Antibody variants against an archaeal Sm domain protein

A strand tyrosine, flanked by an arginine and an aspartate, marks the centre of this site on an Sm domain-containing protein from unclassified Candidatus Bathyarchaeota. All structures and binding effects here are computed, and nothing is measured.

Target: MLRLAAVAGRRFFEELGQLINKTVQVEDSEGKVLEGVLLGYDANSMSICLGDVKGEKGTKVHRVFVYGSTIARISASERPFNLEGLAERLERVFPNMVRLYADAGIIVVMDKIRVNESGIVEGSGPAADRVRDIYERFISETA

Starting antibody Fv: VH: QVQLVQSGAEVKKPGSSVKVSCKASGGTFNVDIIHWVRQAPGQGLEWIGRILLIFDDTNYNQKFKGRATITADKSTSTAYMELSSLRSEDTAVYYCARVVQKWPYSTAYWGQGTLVTVSS VL: QIQLTQSPSSLSASVGDRVTITCSASSSEIYIYWYQQKPGKAPKAWIYYTNKLQSGVPSRFSGSGSGTDYTLTISSLQPEDFATYYCQQYYERPSTFGGGTKVEIK

The two are predicted to dock like this:
Amino acid sequence: MLRLAAVAGRRFFEELGQLINKTVQVEDSEGKVLEGVLLGYDANSMSICLGDVKGEKGTKVHRVFVYGSTIARISASERPFNLEGLAERLERVFPNMVRLYADAGIIVVMDKIRVNESGIVEGSGPAADRVRDIYERFISETA
Amino acid sequence: QVQLVQSGAEVKKPGSSVKVSCKASGGTFNVDIIHWVRQAPGQGLEWIGRILLIFDDTNYNQKFKGRATITADKSTSTAYMELSSLRSEDTAVYYCARVVQKWPYSTAYWGQGTLVTVSS
Amino acid sequence: QIQLTQSPSSLSASVGDRVTITCSASSSEIYIYWYQQKPGKAPKAWIYYTNKLQSGVPSRFSGSGSGTDYTLTISSLQPEDFATYYCQQYYERPSTFGGGTKVEIK
């Protein structure tokens, strides 16, 4: 019991730590939802600090501290797109032809077919059709 | 064989500009990433910016975004970094670094460095 | 922008020691690149994608980490390993470097 709880607690905080500096939604016990950037958390109380929180009617709140006792759930609204995973799939079909430009969010295949998280943004022909098929399978398997 | 050869050392007065060149040989210049990094005497590495040659896309450290301009001439395989409104604290060795990548591999080749001294 | 904090800033060690250098990021889910620099020389690419060794890098070097905490480890320090090591992220704009860790002979 306690050993399993300790292991689960470590994984729990590993996942929560991965959301630091990411946009999250926080629902309180009354059902009210806040959206902001997770800046930190207190593991003992489960209280959190949110930045750049959207207020009512477009107002912006710089910092919101949410007491853990009032939190019903924390949701991440976006997962980072796994460009590396897609590049690996593409490499299997197009060996030595795949380049990843991570800070631009772009993969280039055969120096001409451009792919981002939304799909093919440049390129045509049979090779591009194969890239599109791989992309579509990838997003369906990872959704 | 991938090589990067930078222009020679320069001595500049405050308020002037410097343009450092970085000529690449070997490899596939037009698909590479060219970074510019500086190192003040006895200090660490400081990123200035980079150009993605395939897209002609530039990105700069905010600290330099009023003063640094990164360009490239693909016909001569040469990248340039120009820094304007020089101050004494801009005295440093300026490096270009060429990132060559094909998934899953990535490596970087560095130029020899260009000492820029800013003194009155 | 993502801040990289290296620790320690310097260390003294003997040949044969196990050395660990840390690089803590202000944001998670990044790739870390490591560079070795000797005095008067340009940096050399050392580790890419957090844990992959560049060609020619001895197997006593390893990289690891995830989330916000990353390490470079030398399992048995050799005389040629005395240098300054820098971490870099190139995941998010702008790219940033850690402050460096100088490894000195004791």

HC and LC mark the binder's heavy and light chains, each numbered sequentially; residues without a chain label are the target's. At the start, the first two HC loops gather around the tyrosine, Y101, while HC W103 lies between a strand and a helix.

Step 1. HC F55→I and LC Y90→A. The phenylalanine lies against Y101, I106, V108 and R114, and the tyrosine hydrogen-bonds to D103. Predicted affinity is higher, and the pair becomes the baseline, the design on which further mutations are made. Isoleucine keeps only I106 and R114, and alanine hardly reaches D103. These reduced contacts do not explain the gain, and neither mutation can be credited alone.

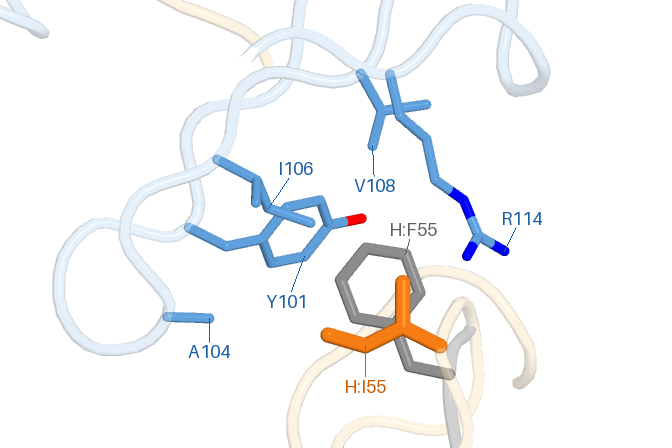
HC F55→I beside Y101, I106, V108 and R114, with the old side chain gray, the new one orange and target residues blue. Only one of the repeated predictions is pictured each time, with dashes for its possible hydrogen bonds; the text follows the consensus of the predictions, so the two can differ.

Step 2. HC W103→F and LC E29→D. The tryptophan touches E84, A87, E91, V98 and L100; the glutamate has no stable partner. The modelled interaction gets weaker, so the baseline stays. Phenylalanine retains those neighbours and aspartate meets Q18, but HC K102 loses N96. The smaller ring may support its loop less well.

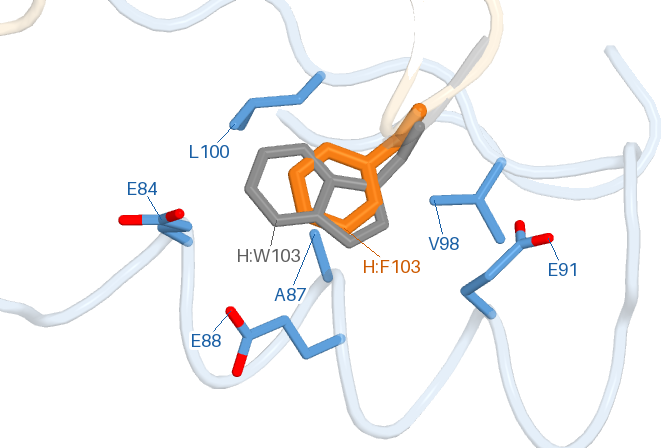
HC W103→F among E84, A87, E88, E91, V98 and L100.

Step 3. HC I55→W and HC Q101→M. The isoleucine rests on I106 and R114, and the glutamine hydrogen-bonds to R99 and the L100 backbone. The predicted effect is strongly negative, and both are dropped. No reliable binding arrangement emerges, so added bulk and lost hydrogen bonding are only possible causes.

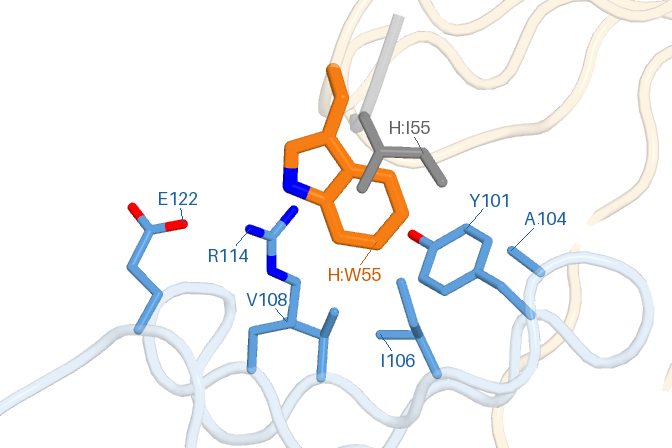
HC I55→W near Y101, I106, V108 and R114.

Step 4. LC Y31→R and LC R93→Q. The tyrosine leans on E84, while the original arginine contacts D103 and bonds to its backbone. Predicted affinity is much lower, and the baseline holds. The binder cannot be placed with confidence, leaving each mutation's share unclear.

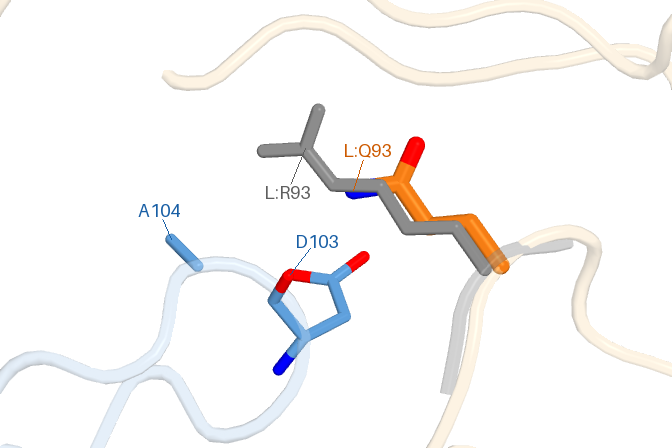
LC R93→Q beside D103 and A104, overlaid on the baseline pose.

Step 5. LC E29→D and LC A90→L. The glutamate makes no lasting contact, and the alanine only grazes D103. The pair is expected to reduce affinity and is set aside. Neither new side chain gains a partner, and HC Q101 loses its bond to L100, suggesting an indirect cost.

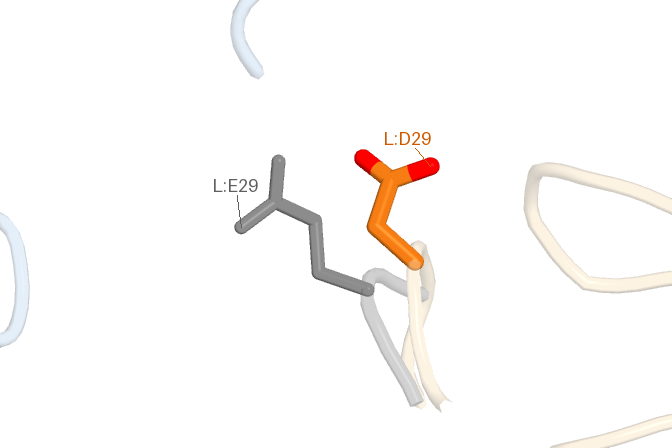
LC E29→D, with no target residue close enough to draw.

Step 6. HC I55→F and HC W103→L. The isoleucine touches I106 and R114, and the tryptophan spans helix and strand. The modelled interaction gets much weaker; neither is kept. Phenylalanine regains Y101, but leucine misses E84 and L100, and the binder shifts. Leucine is probably too small for this surface.

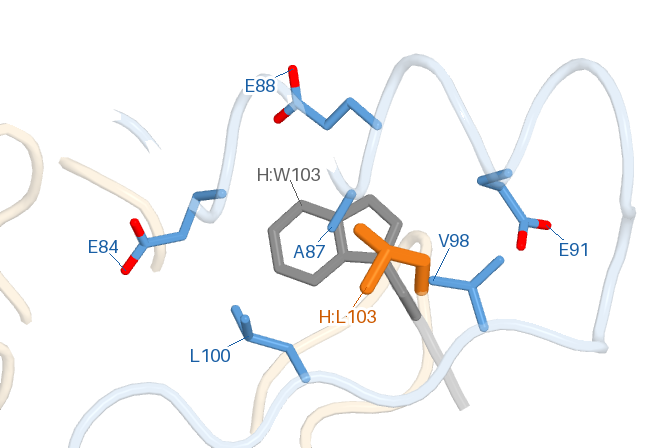
HC W103→L among E84, A87, E88, E91, V98 and L100.

Step 7. LC S27→W. The serine has no regular target partner. The predicted effect is negative, so serine stays. In a shifted pose, tryptophan reaches R11 and E15 and LC E92 pairs with R11, while LC Y31 leaves E84. The peripheral gains apparently fail to repay the disturbance.

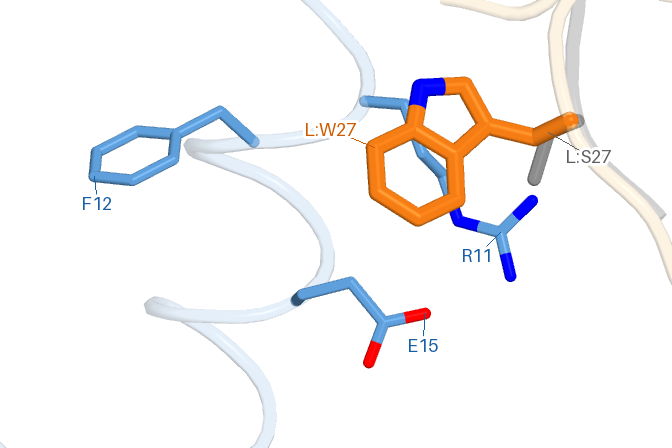
LC S27→W near R11, F12 and E15.

Step 8. LC Y31→R. The tyrosine sits against E84. This mutation is expected to enhance affinity and joins the baseline. Arginine forms a salt bridge with E84, which also gains a hydrogen bond from LC Y91. A positive charge seems to suit this acidic helix. The loss in step 4 therefore points to LC R93→Q, alone or in combination.

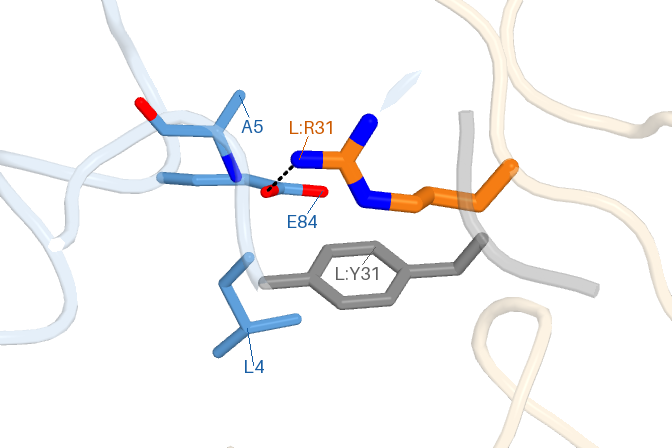
LC Y31→R near L4, A5 and E84.

Step 9. LC S28→N and LC R31→K. In this baseline the serine bonds to the backbone of G17, Q18 and L19, and the arginine pairs with E84. Predicted affinity is lower, and both are dropped. Lysine preserves the salt bridge, but the binder moves, asparagine loses the serine's contacts, and LC Y91 releases E84. Charge alone seems insufficient without the surrounding hydrogen bonds.

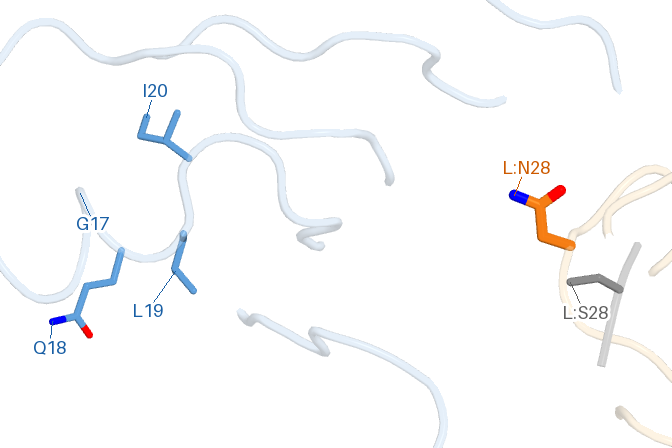
LC S28→N beside G17, Q18, L19 and I20.

Step 10. HC W103→K and LC N51→E. The tryptophan covers the helix face, V98 and L100; the asparagine has no stable contact. The predicted effect is strongly negative, leaving the baseline unchanged. No dependable pose results. Despite the nearby glutamates, a flexible cation may be a poor substitute for a broad ring.

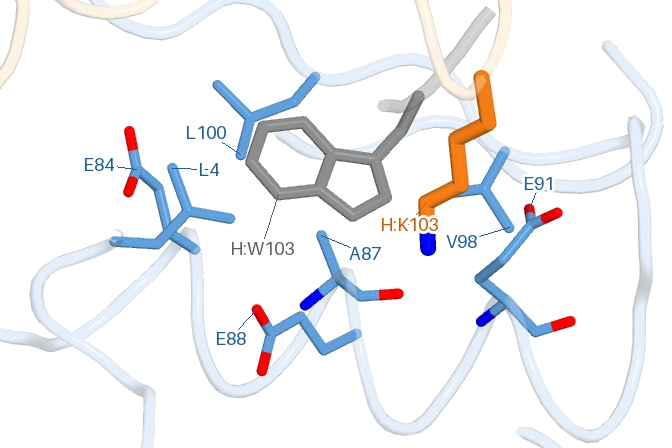
HC W103→K among E84, E88, E91, V98 and L100, overlaid on the baseline pose.

Step 11. HC W103→L and LC E29→D. The tryptophan bridges helix and strand, and the glutamate now touches P80. The pair is expected to reduce affinity greatly and is discarded. The pose shifts and aspartate misses P80. Leucine keeps the backbone bond to V98 but packs only against A87 and E91. As in step 6, lost aromatic surface is the likely cost.

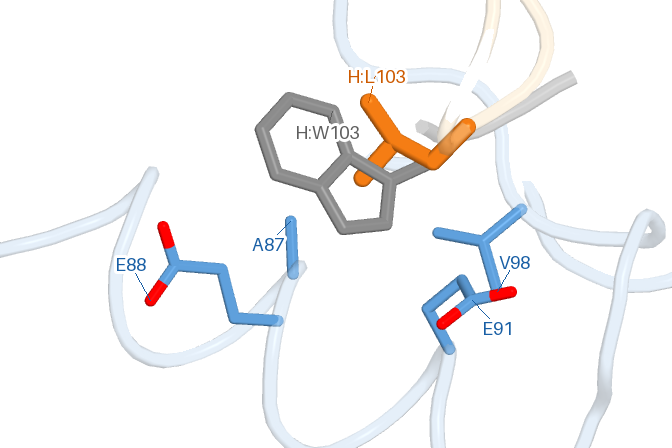
HC W103→L beside A87, E88, E91 and V98.

Step 12. LC R31→M and LC N51→W. The arginine pairs with E84, while the asparagine lacks a consistent partner. The modelled interaction gets weaker, and the baseline stands. The binder shifts, methionine scarcely meets E84, and tryptophan finds no lasting contact. Losing the salt bridge is a plausible cause.

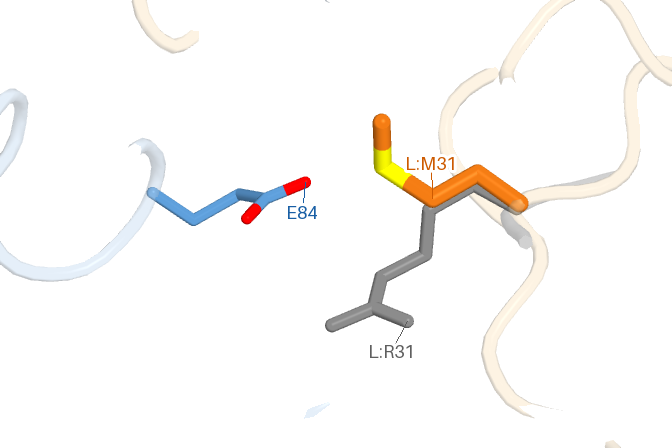
LC R31→M beside E84.

Step 13. HC Q101→M. The glutamine bonds to R99 through its main chain and to the L100 backbone through its side chain. Predicted affinity is lower, so glutamine stays. Methionine keeps only the first bond, and the missing amide probably accounts for the drop. The larger loss in step 3 suggests HC I55→W contributes there, although the baselines differ.

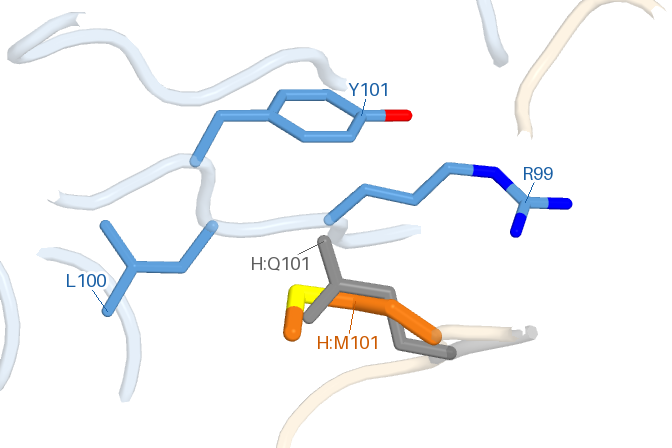
HC Q101→M beside R99, L100 and Y101.

Step 14. HC I33→P and LC A90→M. The isoleucine contacts Y101, and the alanine brushes A102 and D103. The modelled interaction gets stronger, and both enter the baseline. Neither new residue makes much contact, but the binder shifts and HC D32 forms a salt bridge with R99. Some contacts disappear, including the HC Q101 bond to R99. The benefit may come from repositioning and cannot be assigned to either mutation.

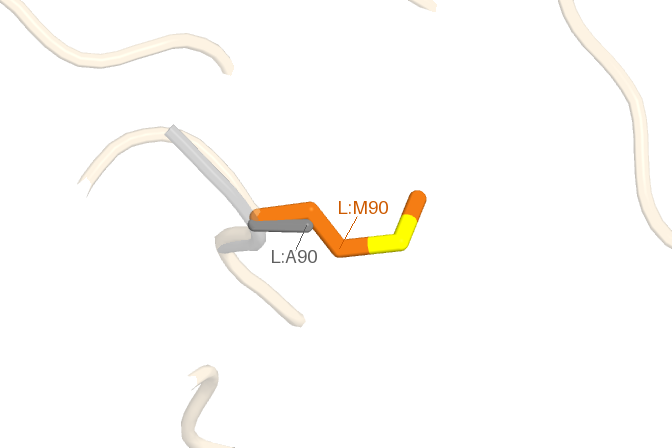
LC A90→M, with no target residue near enough to show.

Step 15. HC V31→A. The valine lies on R99 and bonds to Y101 through its backbone. Predicted affinity is essentially unchanged, and the baseline keeps valine. Alanine preserves both contacts, although HC W103 loses touch with E88. The valine's branches appear to add little.

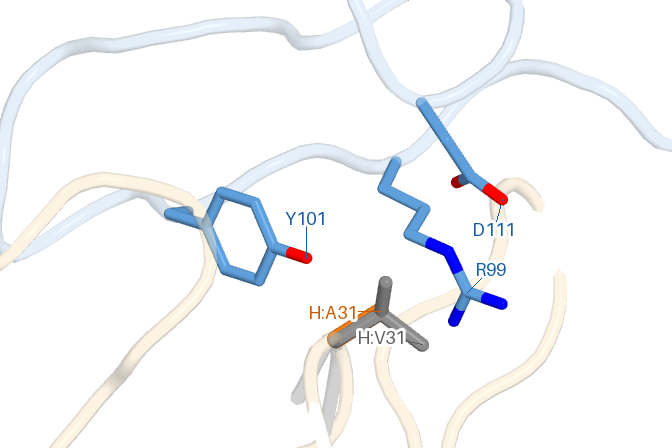
HC V31→A near R99, Y101 and D111.

Step 16. HC D32→Q. The aspartate forms the salt bridge with R99. Predicted affinity is far lower, so aspartate stays. The variant has no trustworthy pose, but this single mutation suggests that a short, negative side chain matters here.

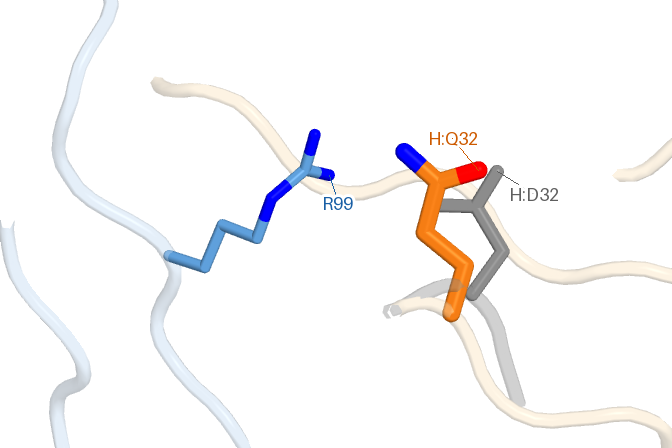
HC D32→Q beside R99, overlaid on the baseline pose.

Step 17. HC I55→W and HC K102→Q. The isoleucine touches I106 and R114; the lysine bonds to the N96 backbone and lies against the similarly charged R99. The predicted effect is strongly negative, and neither is kept. Tryptophan adds Y101 and V108, but HC I54 loses Y101 and its bond to R114. Glutamine keeps N96 and leaves R99. Crowding by the ring or lost lysine packing may outweigh any relief of charge repulsion.

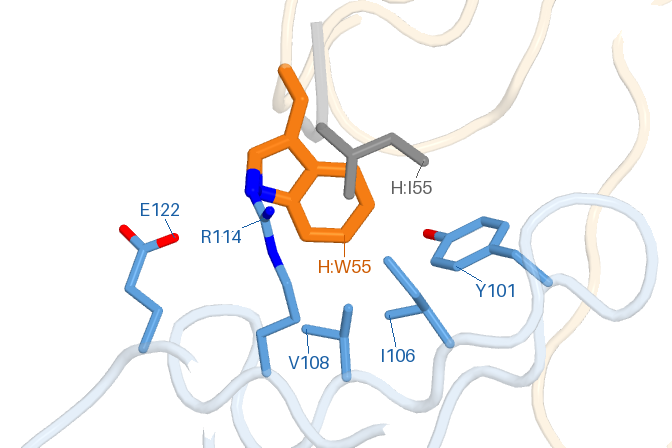
HC I55→W among Y101, I106, V108, R114 and E122.

The best design is the step 14 baseline, with predicted affinity far higher than at the start. It carries HC I33→P, HC F55→I, LC Y31→R and LC Y90→M.

Final Fv: VH: QVQLVQSGAEVKKPGSSVKVSCKASGGTFNVDPIHWVRQAPGQGLEWIGRILLIIDDTNYNQKFKGRATITADKSTSTAYMELSSLRSEDTAVYYCARVVQKWPYSTAYWGQGTLVTVSS VL: QIQLTQSPSSLSASVGDRVTITCSASSSEIRIYWYQQKPGKAPKAWIYYTNKLQSGVPSRFSGSGSGTDYTLTISSLQPEDFATYYCQQMYERPSTFGGGTKVEIK

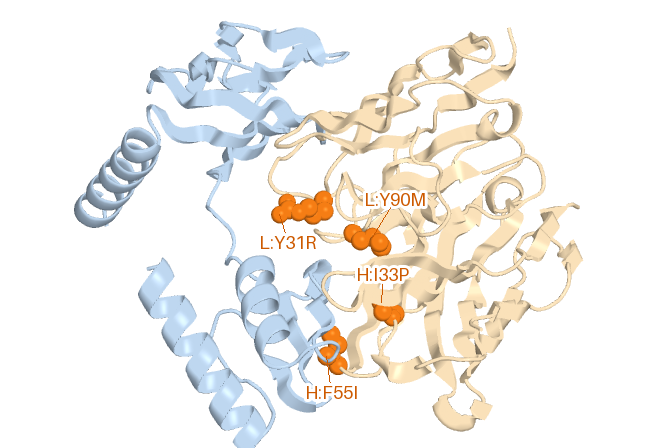
The final complex, with the target pale blue, the binder pale orange and side chains that differ from the start as orange spheres.

The predictions favor a broad aromatic anchor supported by matched charges. Tryptophan at HC 103 covers the helix together with V98 and L100, and every variant replacing it fares worse, though each carries a second mutation. Single mutations support aspartate at HC 32 opposite R99, arginine at LC 31 opposite E84, and glutamine at HC 101, although that glutamine's bonds are not evident in the final interface. HC L52 and HC I54 give Y101 aliphatic neighbours, HC I55 covers I106, and HC R50 and LC R93 engage D103.

The predictions argue against shrinking or charging the anchor, neutralising HC D32 or LC R31, and placing tryptophan at LC 27 or, less certainly, HC 55. Extra contacts appear to offer little when they displace existing ones.